The target is the bacterial molybdate transport system regulatory protein.

Target sequence: MGKDRFTMRLHLWLEGDGGVVFGPGRAQLLAKVQECGSLRKAAEELGMSYRAAWGKIKKTEELIGKPLLEQSGTRKDGYSLTAFGRRLLESYTEWFRYVEKVSLEKARELFPWDIKPFE

Starting minibinder sequence: GKLTDEESTAIVARLSKLYSLWQKAVREKNVKDIRKYRNEYIKLAKFAYKNASPEWVAIFKGFVALFD

Predicted structure:
């Protein structure tokens, strides 16, 4: 008989009035900008329009009162993360890993099943 | 009206599959599929959140937030 193997699903985001302030989607976008050095290329690689990517970043910047991106290099559309943007991404990543770890450990303690994280 | 438990369960399964397909497309740099699966995911997740019965609201909000 197959073992009961279940997947723990965890969604984690900060929310303010009017919606998401920062969560996995914006974390993905910031990480891709850091990798590519370009918001346009980052948006392309994630399958979203440049306008949508810019709008999501600007919304977070508006809600928290700090810029996340700054122009870098000689290219007109070259962007890197600000120091605050980098720290926000790092903090979210650490927060998610911690919550996932403790949630998974507690779930395995409380439930008799084989429980895996969602990937 | 509001989605049934059966419909909501099926939607979660489909969203999970779409996300996996999107991840695969990103790894393979398949631009057409990256856009396709992201758009399908977002459309379905927002539809589910808008029509969620009370027990499912938080679940579908999380799926919407995954790409936000």
């Amino acid at each position: 008989m197959g073992k009961d193997r279940f997947t723990m699903r965890l969604h984690l985001w900060l929310e303010g009035d009017g919606g998401v302030v920062f969560g996995p989607g914006r974390a993905q976008l910031l990480a891709k900008v850091q990798e590519c050095g370009s918001l346009r290329k980052a948006a392309e690689e994630l399958g979203m329009s440049y306008r949508a990517a810019w709008g999501k970043i600007k919304k977070t910047e508006e809600l928290i009162g700090k810029p996340l991106l700054e122009q870098s290099g000689t290219r007109k559309d070259g962007y890197s993360l600000t120091a605050f943007g980098r720290r926000l991404l790092e903090s979210y990543t650490e927060w998610f890993r911690y919550v996932e770890k403790v949630s998974l450990e507690k779930a395995r303690e409380l439930f008799p099943w084989d429980i895996k994280p969602f990937e | 009206g509001k989605l049934t438990d059966e419909e909501s369960t099926a939607i979660v399964a489909r969203l999970s599959k779409l996300y996996s397909l999107w991840q695969k497309a990103v790894r393979e740099k398949n631009v057409k599929d990256i856009r396709k699966y992201r758009n399908e995911y977002i459309k379905l997740a927002k539809f589910a959140y808008k029509n969620a019965s009370p027990e499912w609201v938080a679940i579908f909000k999380g799926f919407v937030a995954l790409f936000d």

All structures and binding effects described here come from computational prediction rather than measurement.

Trial 1 changes F to H at position 63, in the binder's third helix, and predicted binding is weaker. The phenylalanine rests against target R9 and H11 and makes a backbone hydrogen bond to H11. Histidine is smaller and more polar, so it may fill that space less well, but the variant cannot be placed reliably enough to say which contacts survive. The starting sequence remains the working design.

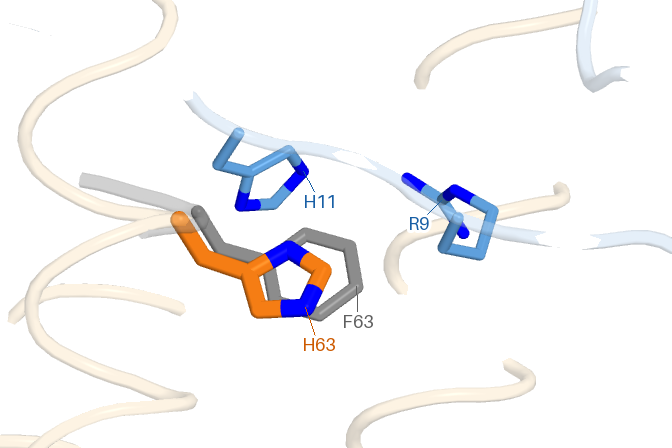
F to H at binder position 63 beside target R9 and H11, with the old side chain in gray, the new one in orange and target residues in blue. Dashes in these pictures mark polar contacts in a single prediction; the text follows the consensus of the predictions, so the two can differ.

Trial 2 combines S to D at position 16 with L to M at position 66, and the modelled interface improves. In the binder's first helix, D16 turns serine's hydrogen bond with target R9 into a salt bridge while staying against target F118. In the third helix, M66 keeps leucine's contact with target P24 and its backbone hydrogen bond to target G25. The new charge pair is a plausible explanation, but neither substitution is tested alone. Both enter the working design.

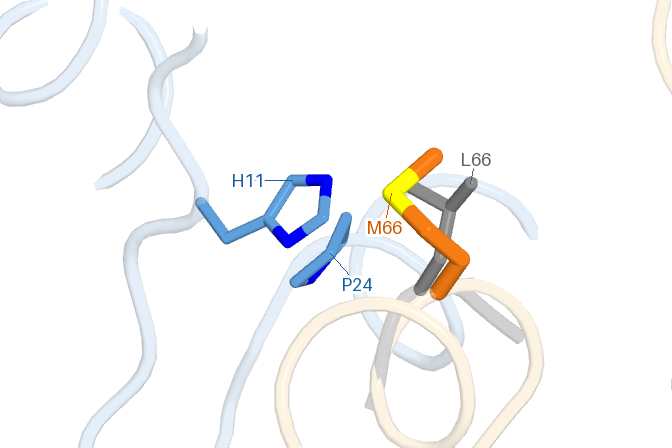
L to M at binder position 66, with target H11 and P24.

With A to V at position 65 in trial 3, the design is more likely to bind, by the model. Alanine touches only target W13, whereas valine also reaches target P24 and forms a backbone hydrogen bond with G25. The branched hydrophobic side chain probably fills the space by the two rings better. That apparently outweighs losing the hydrogen bond from binder Y19 to target Q28 and the contact of binder D68 with target V20. V65 is carried forward.

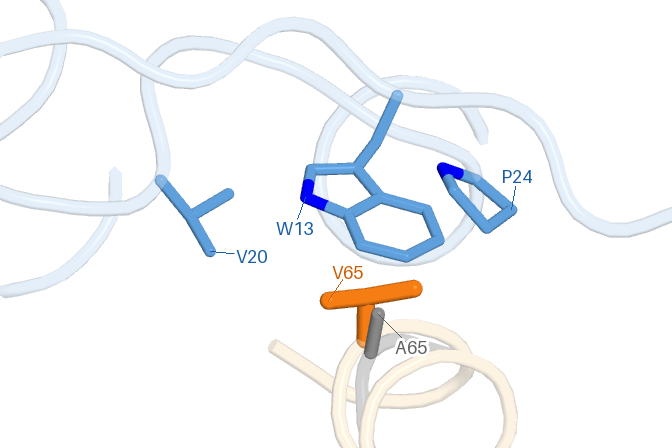
A to V at binder position 65, shown with target W13, V20 and P24.

Trial 4, R to K at position 38 in the second helix, is predicted to be severely damaging. Both side chains hydrogen bond to the backbone of target L46 and lie against G47, but only arginine reaches target M48. Binder M66 also loses a contact with target H11. Since the charge is unchanged, the likely advantage of arginine is its length and broad, flat guanidinium group. R38 stays.

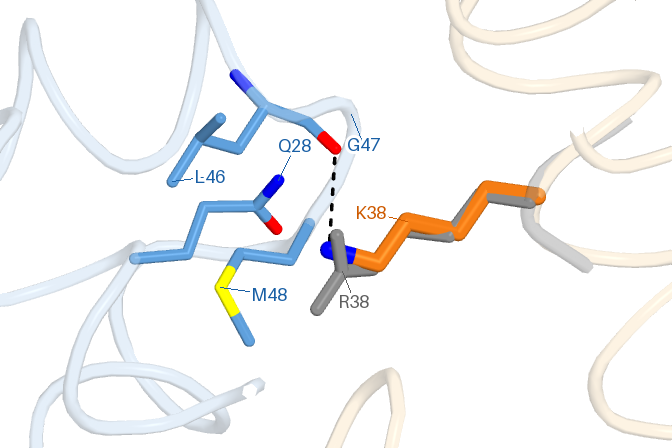
R to K at binder position 38, among target Q28, L46, G47 and M48.

In trial 5, F to M at position 67 leaves predicted binding about the same. The phenylalanine, at the end of the third helix, only grazes target G25, Q28 and K56, and methionine is similarly peripheral, so there seems to be little packing at stake. The hydrogen bond between binder Y19 and target Q28 returns without an evident net benefit, and the working design keeps F67.

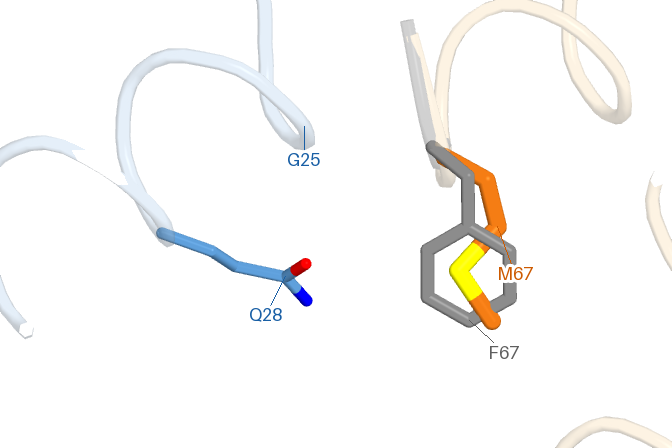
F to M at binder position 67, near target G25 and Q28.

Trial 6 pairs M to F at position 66 with F to W at position 67, and the modelled interface deteriorates sharply. F66 keeps the backbone hydrogen bond to target G25 but loses methionine's packing against target H11 and P24, while W67 adds no substantial contact. Binder V65 also lets go of target P24 and G25, and binder W22 of target Q28. The added bulk may prevent the helix from seating properly, though the blame cannot be divided between the substitutions. Neither is kept.

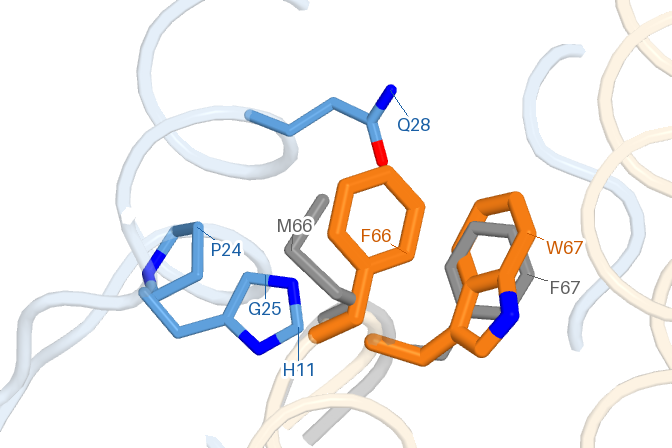
M to F at binder position 66 and F to W at position 67, with target H11, P24, G25 and Q28.

Trial 7 makes F to A at position 63, and the model rates the design less likely to bind. The ring covers target R9 and H11, whereas alanine's methyl group scarcely reaches H11. Together with the histidine result, this suggests that the site favors a large nonpolar surface. The working design retains F63.

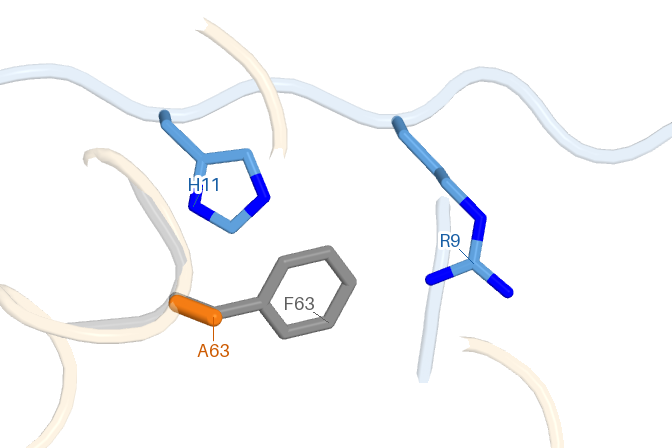
F to A at binder position 63, next to target R9 and H11.

For I to A at position 34 in trial 8, predicted binding is stronger. Isoleucine in the second helix sits against target L46 and G47, and alanine largely gives up those contacts. In exchange, binder V26 meets target L46, and binder K29 lies against target E45 and forms a salt bridge with it. Removing bulk may let these neighbors settle closer. A34 is adopted, even though binder K61 loses its salt bridge to target E15 and binder V65 its backbone hydrogen bond to target G25.

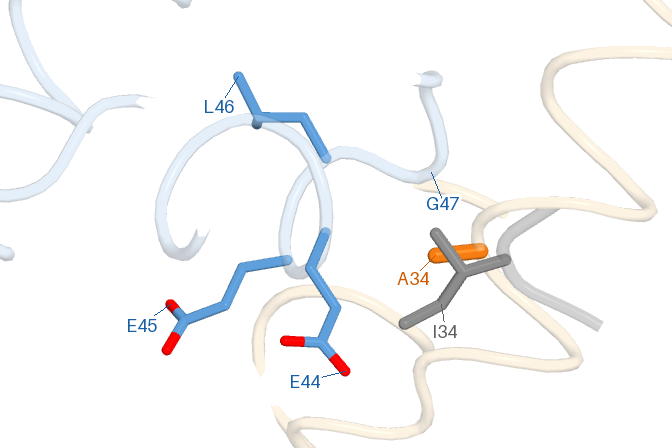
I to A at binder position 34, facing target E44, E45, L46 and G47.

Trial 9 brings together M to Q at position 66 and F to M at position 67, a pair predicted to be tolerated without a net gain. Glutamine preserves the contacts with target P24 and G25 but not H11, and M67 gives up the packing that F67 now has against target Q28. Binder K61 regains its salt bridge to target E15, while binder D68 leaves target V20. Glutamine, unbranched and flexible like methionine, may be a reasonable stand-in. The working design is unchanged.

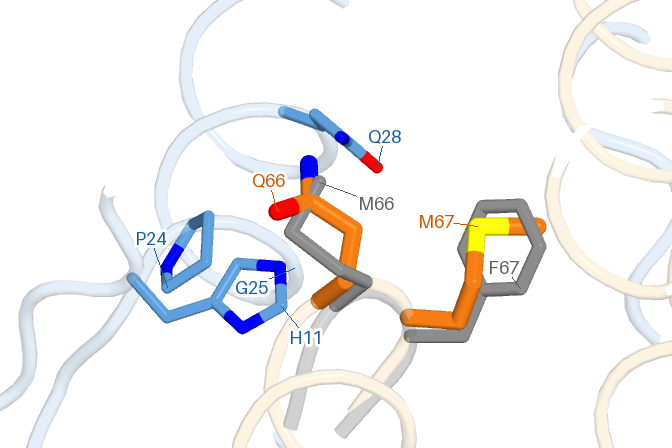
M to Q at binder position 66 and F to M at position 67, alongside target H11, P24, G25 and Q28.

V to I at position 12, in trial 10, makes no appreciable difference to the modelled interface. Either side chain in this first-helix position only brushes target R9, so the extra carbon appears to find nothing useful to touch. V12 is retained.

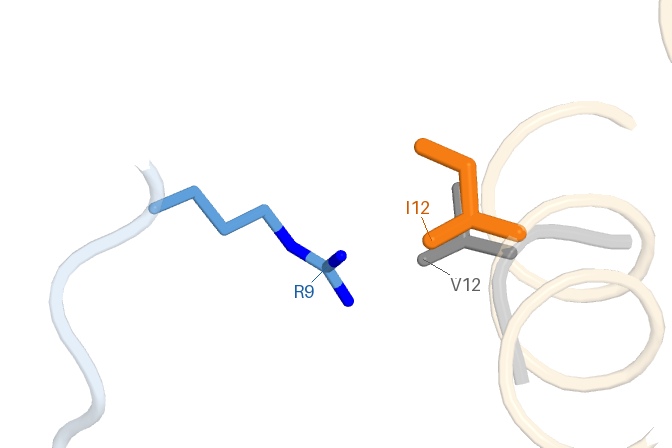
V to I at binder position 12, with target R9.

Trial 11 changes R to K at position 35, and the design is about as likely to bind, by the model. Lysine rests on target G47 just as arginine does. Compare position 38, where the same substitution costs contacts: whether a swap is conservative depends on what the side chain is doing. The working design keeps R35.

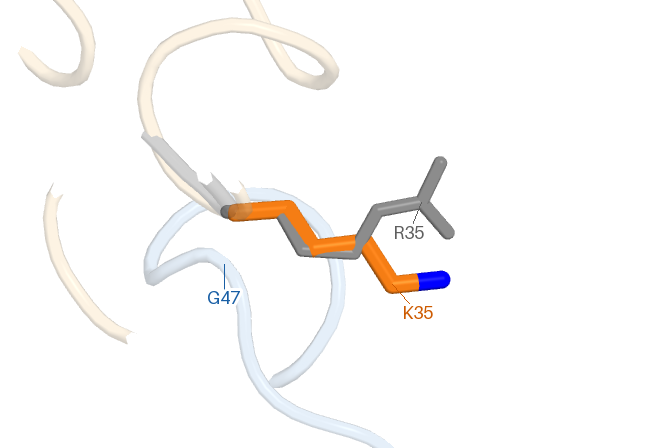
R to K at binder position 35, beside target G47.

In trial 12, M to D at position 66 makes predicted binding much weaker. Aspartate gains a salt bridge to target R9 and a hydrogen bond to H11, but loses methionine's packing against target H11 and P24. Binder Y19, K61 and F67 pick up contacts with target F118, E15 and K56 respectively, while binder D68 leaves target V20. A likely reading is that the new interactions cannot repay the lost packing and the cost of stripping water from a carboxylate. M66 stays.

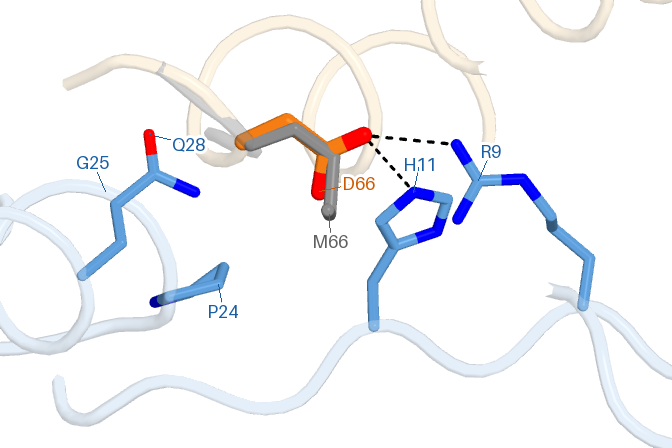
M to D at binder position 66, with target R9, H11, P24, G25 and Q28.

Trial 13 substitutes D to Y at position 68, the binder's C terminus, and the modelled interface deteriorates. Aspartate forms salt bridges with target R26 and K56 and touches V20. Tyrosine loses these and holds on through backbone hydrogen bonds to target G25 and R26. New links from binder K61 to target E15 and binder F67 to target K56 do not make up the difference. Either lost charge or added bulk could be responsible, and D68 is kept.

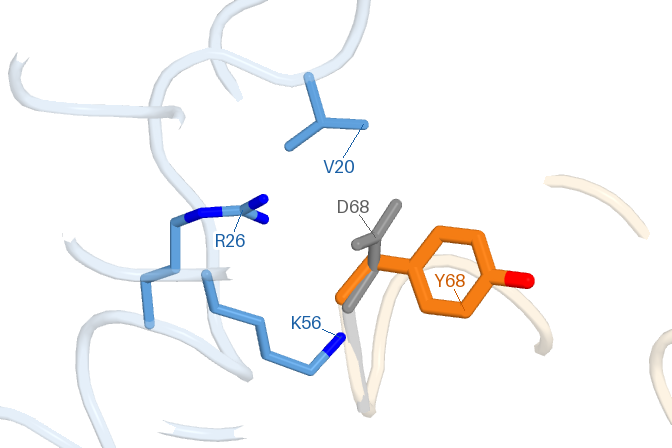
D to Y at binder position 68, near target V20, R26 and K56.

Trial 14, I to V at position 59, is predicted to be neutral. This third-helix residue makes only glancing contact with target H11 in either form, so trimming it presumably removes little from the interface. The working design continues with I59.

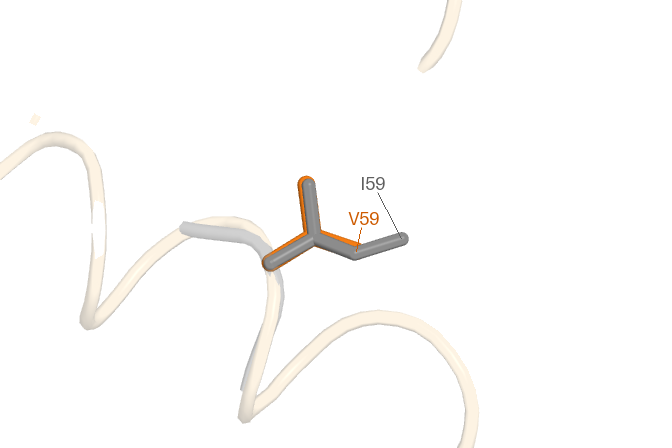
I to V at binder position 59, with no target residue near enough to be drawn.

With D to L at position 16 in trial 15, the design is less likely to bind, by the model. Leucine can lean on target R9 but cannot pair with its charge, and it loses aspartate's contact with target F118. Binder Y19 takes up contact with F118, and binder K61 pairs with target E15, but these appear insufficient to compensate. D16 remains.

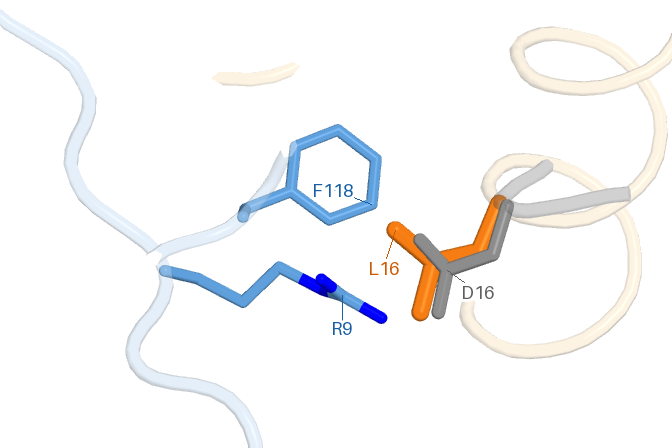
D to L at binder position 16, with target R9 and F118.

Trial 16 tries D to Y at position 16, and predicted binding is again weaker. Like leucine, tyrosine lies against target R9 while giving up the salt bridge and the contact with target F118, and again binder K61 pairs with target E15. Two quite different uncharged side chains share an outcome, which suggests that a compact acid suits this spot better than extra surface. The working design keeps D16.

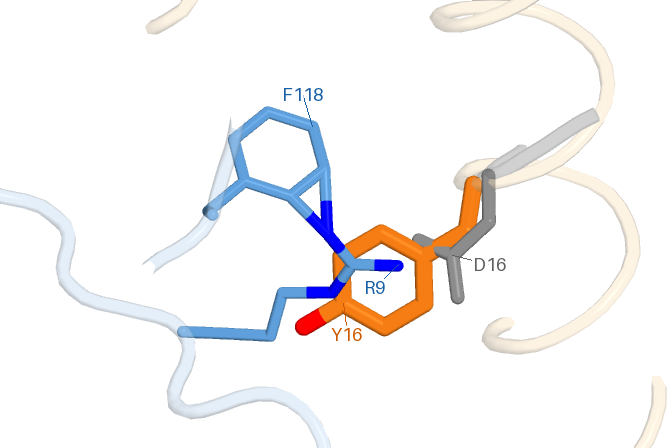
D to Y at binder position 16, beside target R9 and F118.

Trial 17 combines K to I at position 29 with F to Y at position 63, and the pair is predicted to be damaging. I29, in a binder loop, still touches target E45 but cannot form lysine's salt bridge. Y63 stays against target H11 and adds a hydrogen bond to R9, while binder M66 and F67 gain backbone hydrogen bonds to target Q28 and K56. The cost could come from the missing charge pair, the added hydroxyl or both. Neither substitution is carried forward.

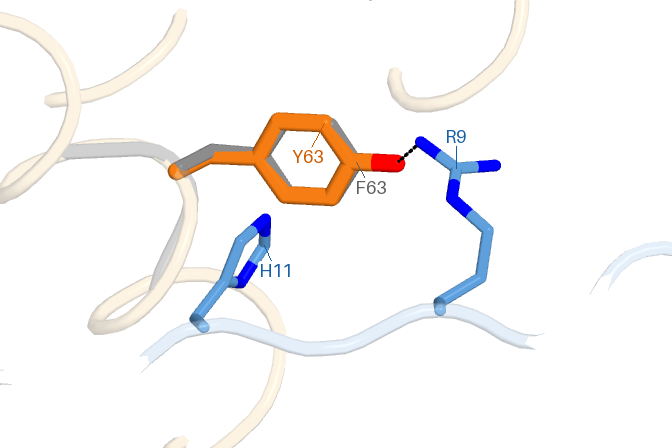
F to Y at binder position 63, shown with target R9 and H11.

In trial 18, D to S at position 68 leaves predicted binding essentially unchanged. Serine loses the salt bridges to target R26 and K56, but stays against V20 and makes backbone hydrogen bonds with target G25 and R26. Binder F67 adds a backbone hydrogen bond to target K56. The side-chain charge therefore looks dispensable, and tyrosine's problem is more plausibly its size or the lost V20 contact. With no gain, D68 stays.

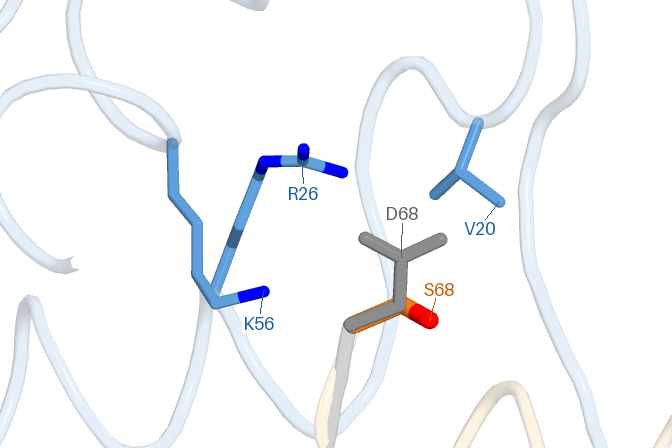
D to S at binder position 68, with target V20, R26 and K56.

Trial 19 changes G to N at position 62, and the modelled interface deteriorates. Asparagine keeps glycine's backbone hydrogen bond to target H11, adds one from its side chain and contacts target H11 and W13. Binder K61 regains its salt bridge to target E15, but binder F63 comes away from H11. The contacts alone do not explain the result, although a side chain here may crowd out the neighboring ring. G62 is retained.

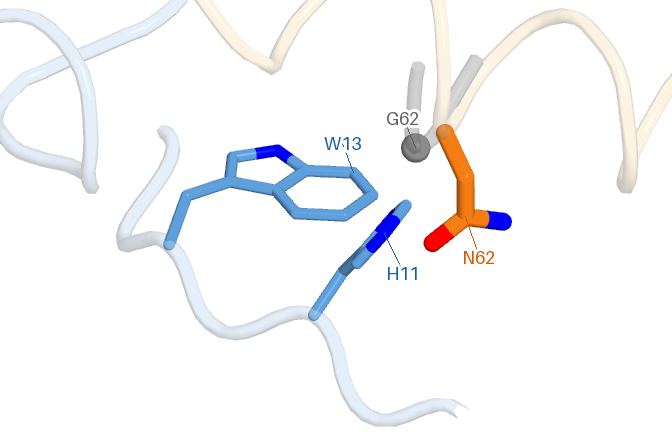
G to N at binder position 62, next to target H11 and W13.

The best design overall is the working design from trial 8, carrying S to D at position 16, I to A at position 34, A to V at position 65 and L to M at position 66. Its predicted binding is far stronger than that of the starting sequence, and its interface is modelled with confidence.

Final sequence: GKLTDEESTAIVARLDKLYSLWQKAVREKNVKDARKYRNEYIKLAKFAYKNASPEWVAIFKGFVVMFD

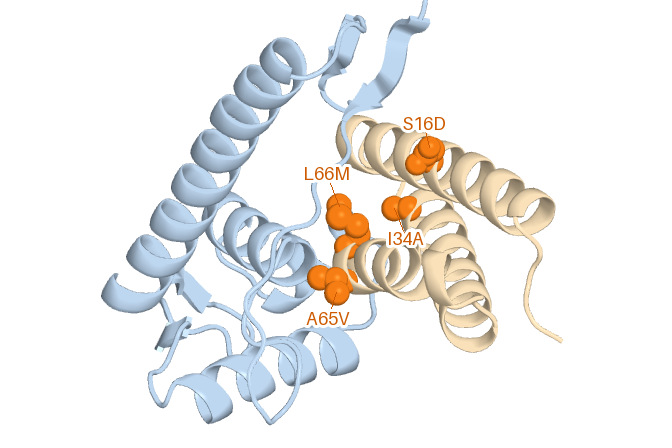
The whole final complex, with the target in pale blue, the binder in pale orange and side chains that differ from the start as orange spheres.

The predictions favor a binder whose third helix fits closely against target H11, W13, P24 and G25. In the binder, that means glycine at 62, phenylalanine at 63, valine rather than alanine at 65 and a flexible, uncharged side chain such as methionine at 66. Position 68 does best with a small residue, aspartate or serine, that touches target V20 while its backbone bonds to R26.

Along target E44 to M48, the model prefers arginine at binder position 38 and a small residue at 34, with binder W22 and V26 against target L46 and binder K29 paired with target E45. Target R9 is best matched by aspartate at binder position 16. Binder positions 12, 35, 59 and 67 tolerate the modest substitutions tried singly.

The predictions argue against lysine at 38, histidine or alanine at 63, asparagine at 62, aspartate at 66, larger aromatics at 66 and 67 together, and bulky uncharged residues at 16 or 68. Extra hydrogen bonds and salt bridges are not enough to improve the modelled interface when they come at the expense of close packing around target H11 and P24.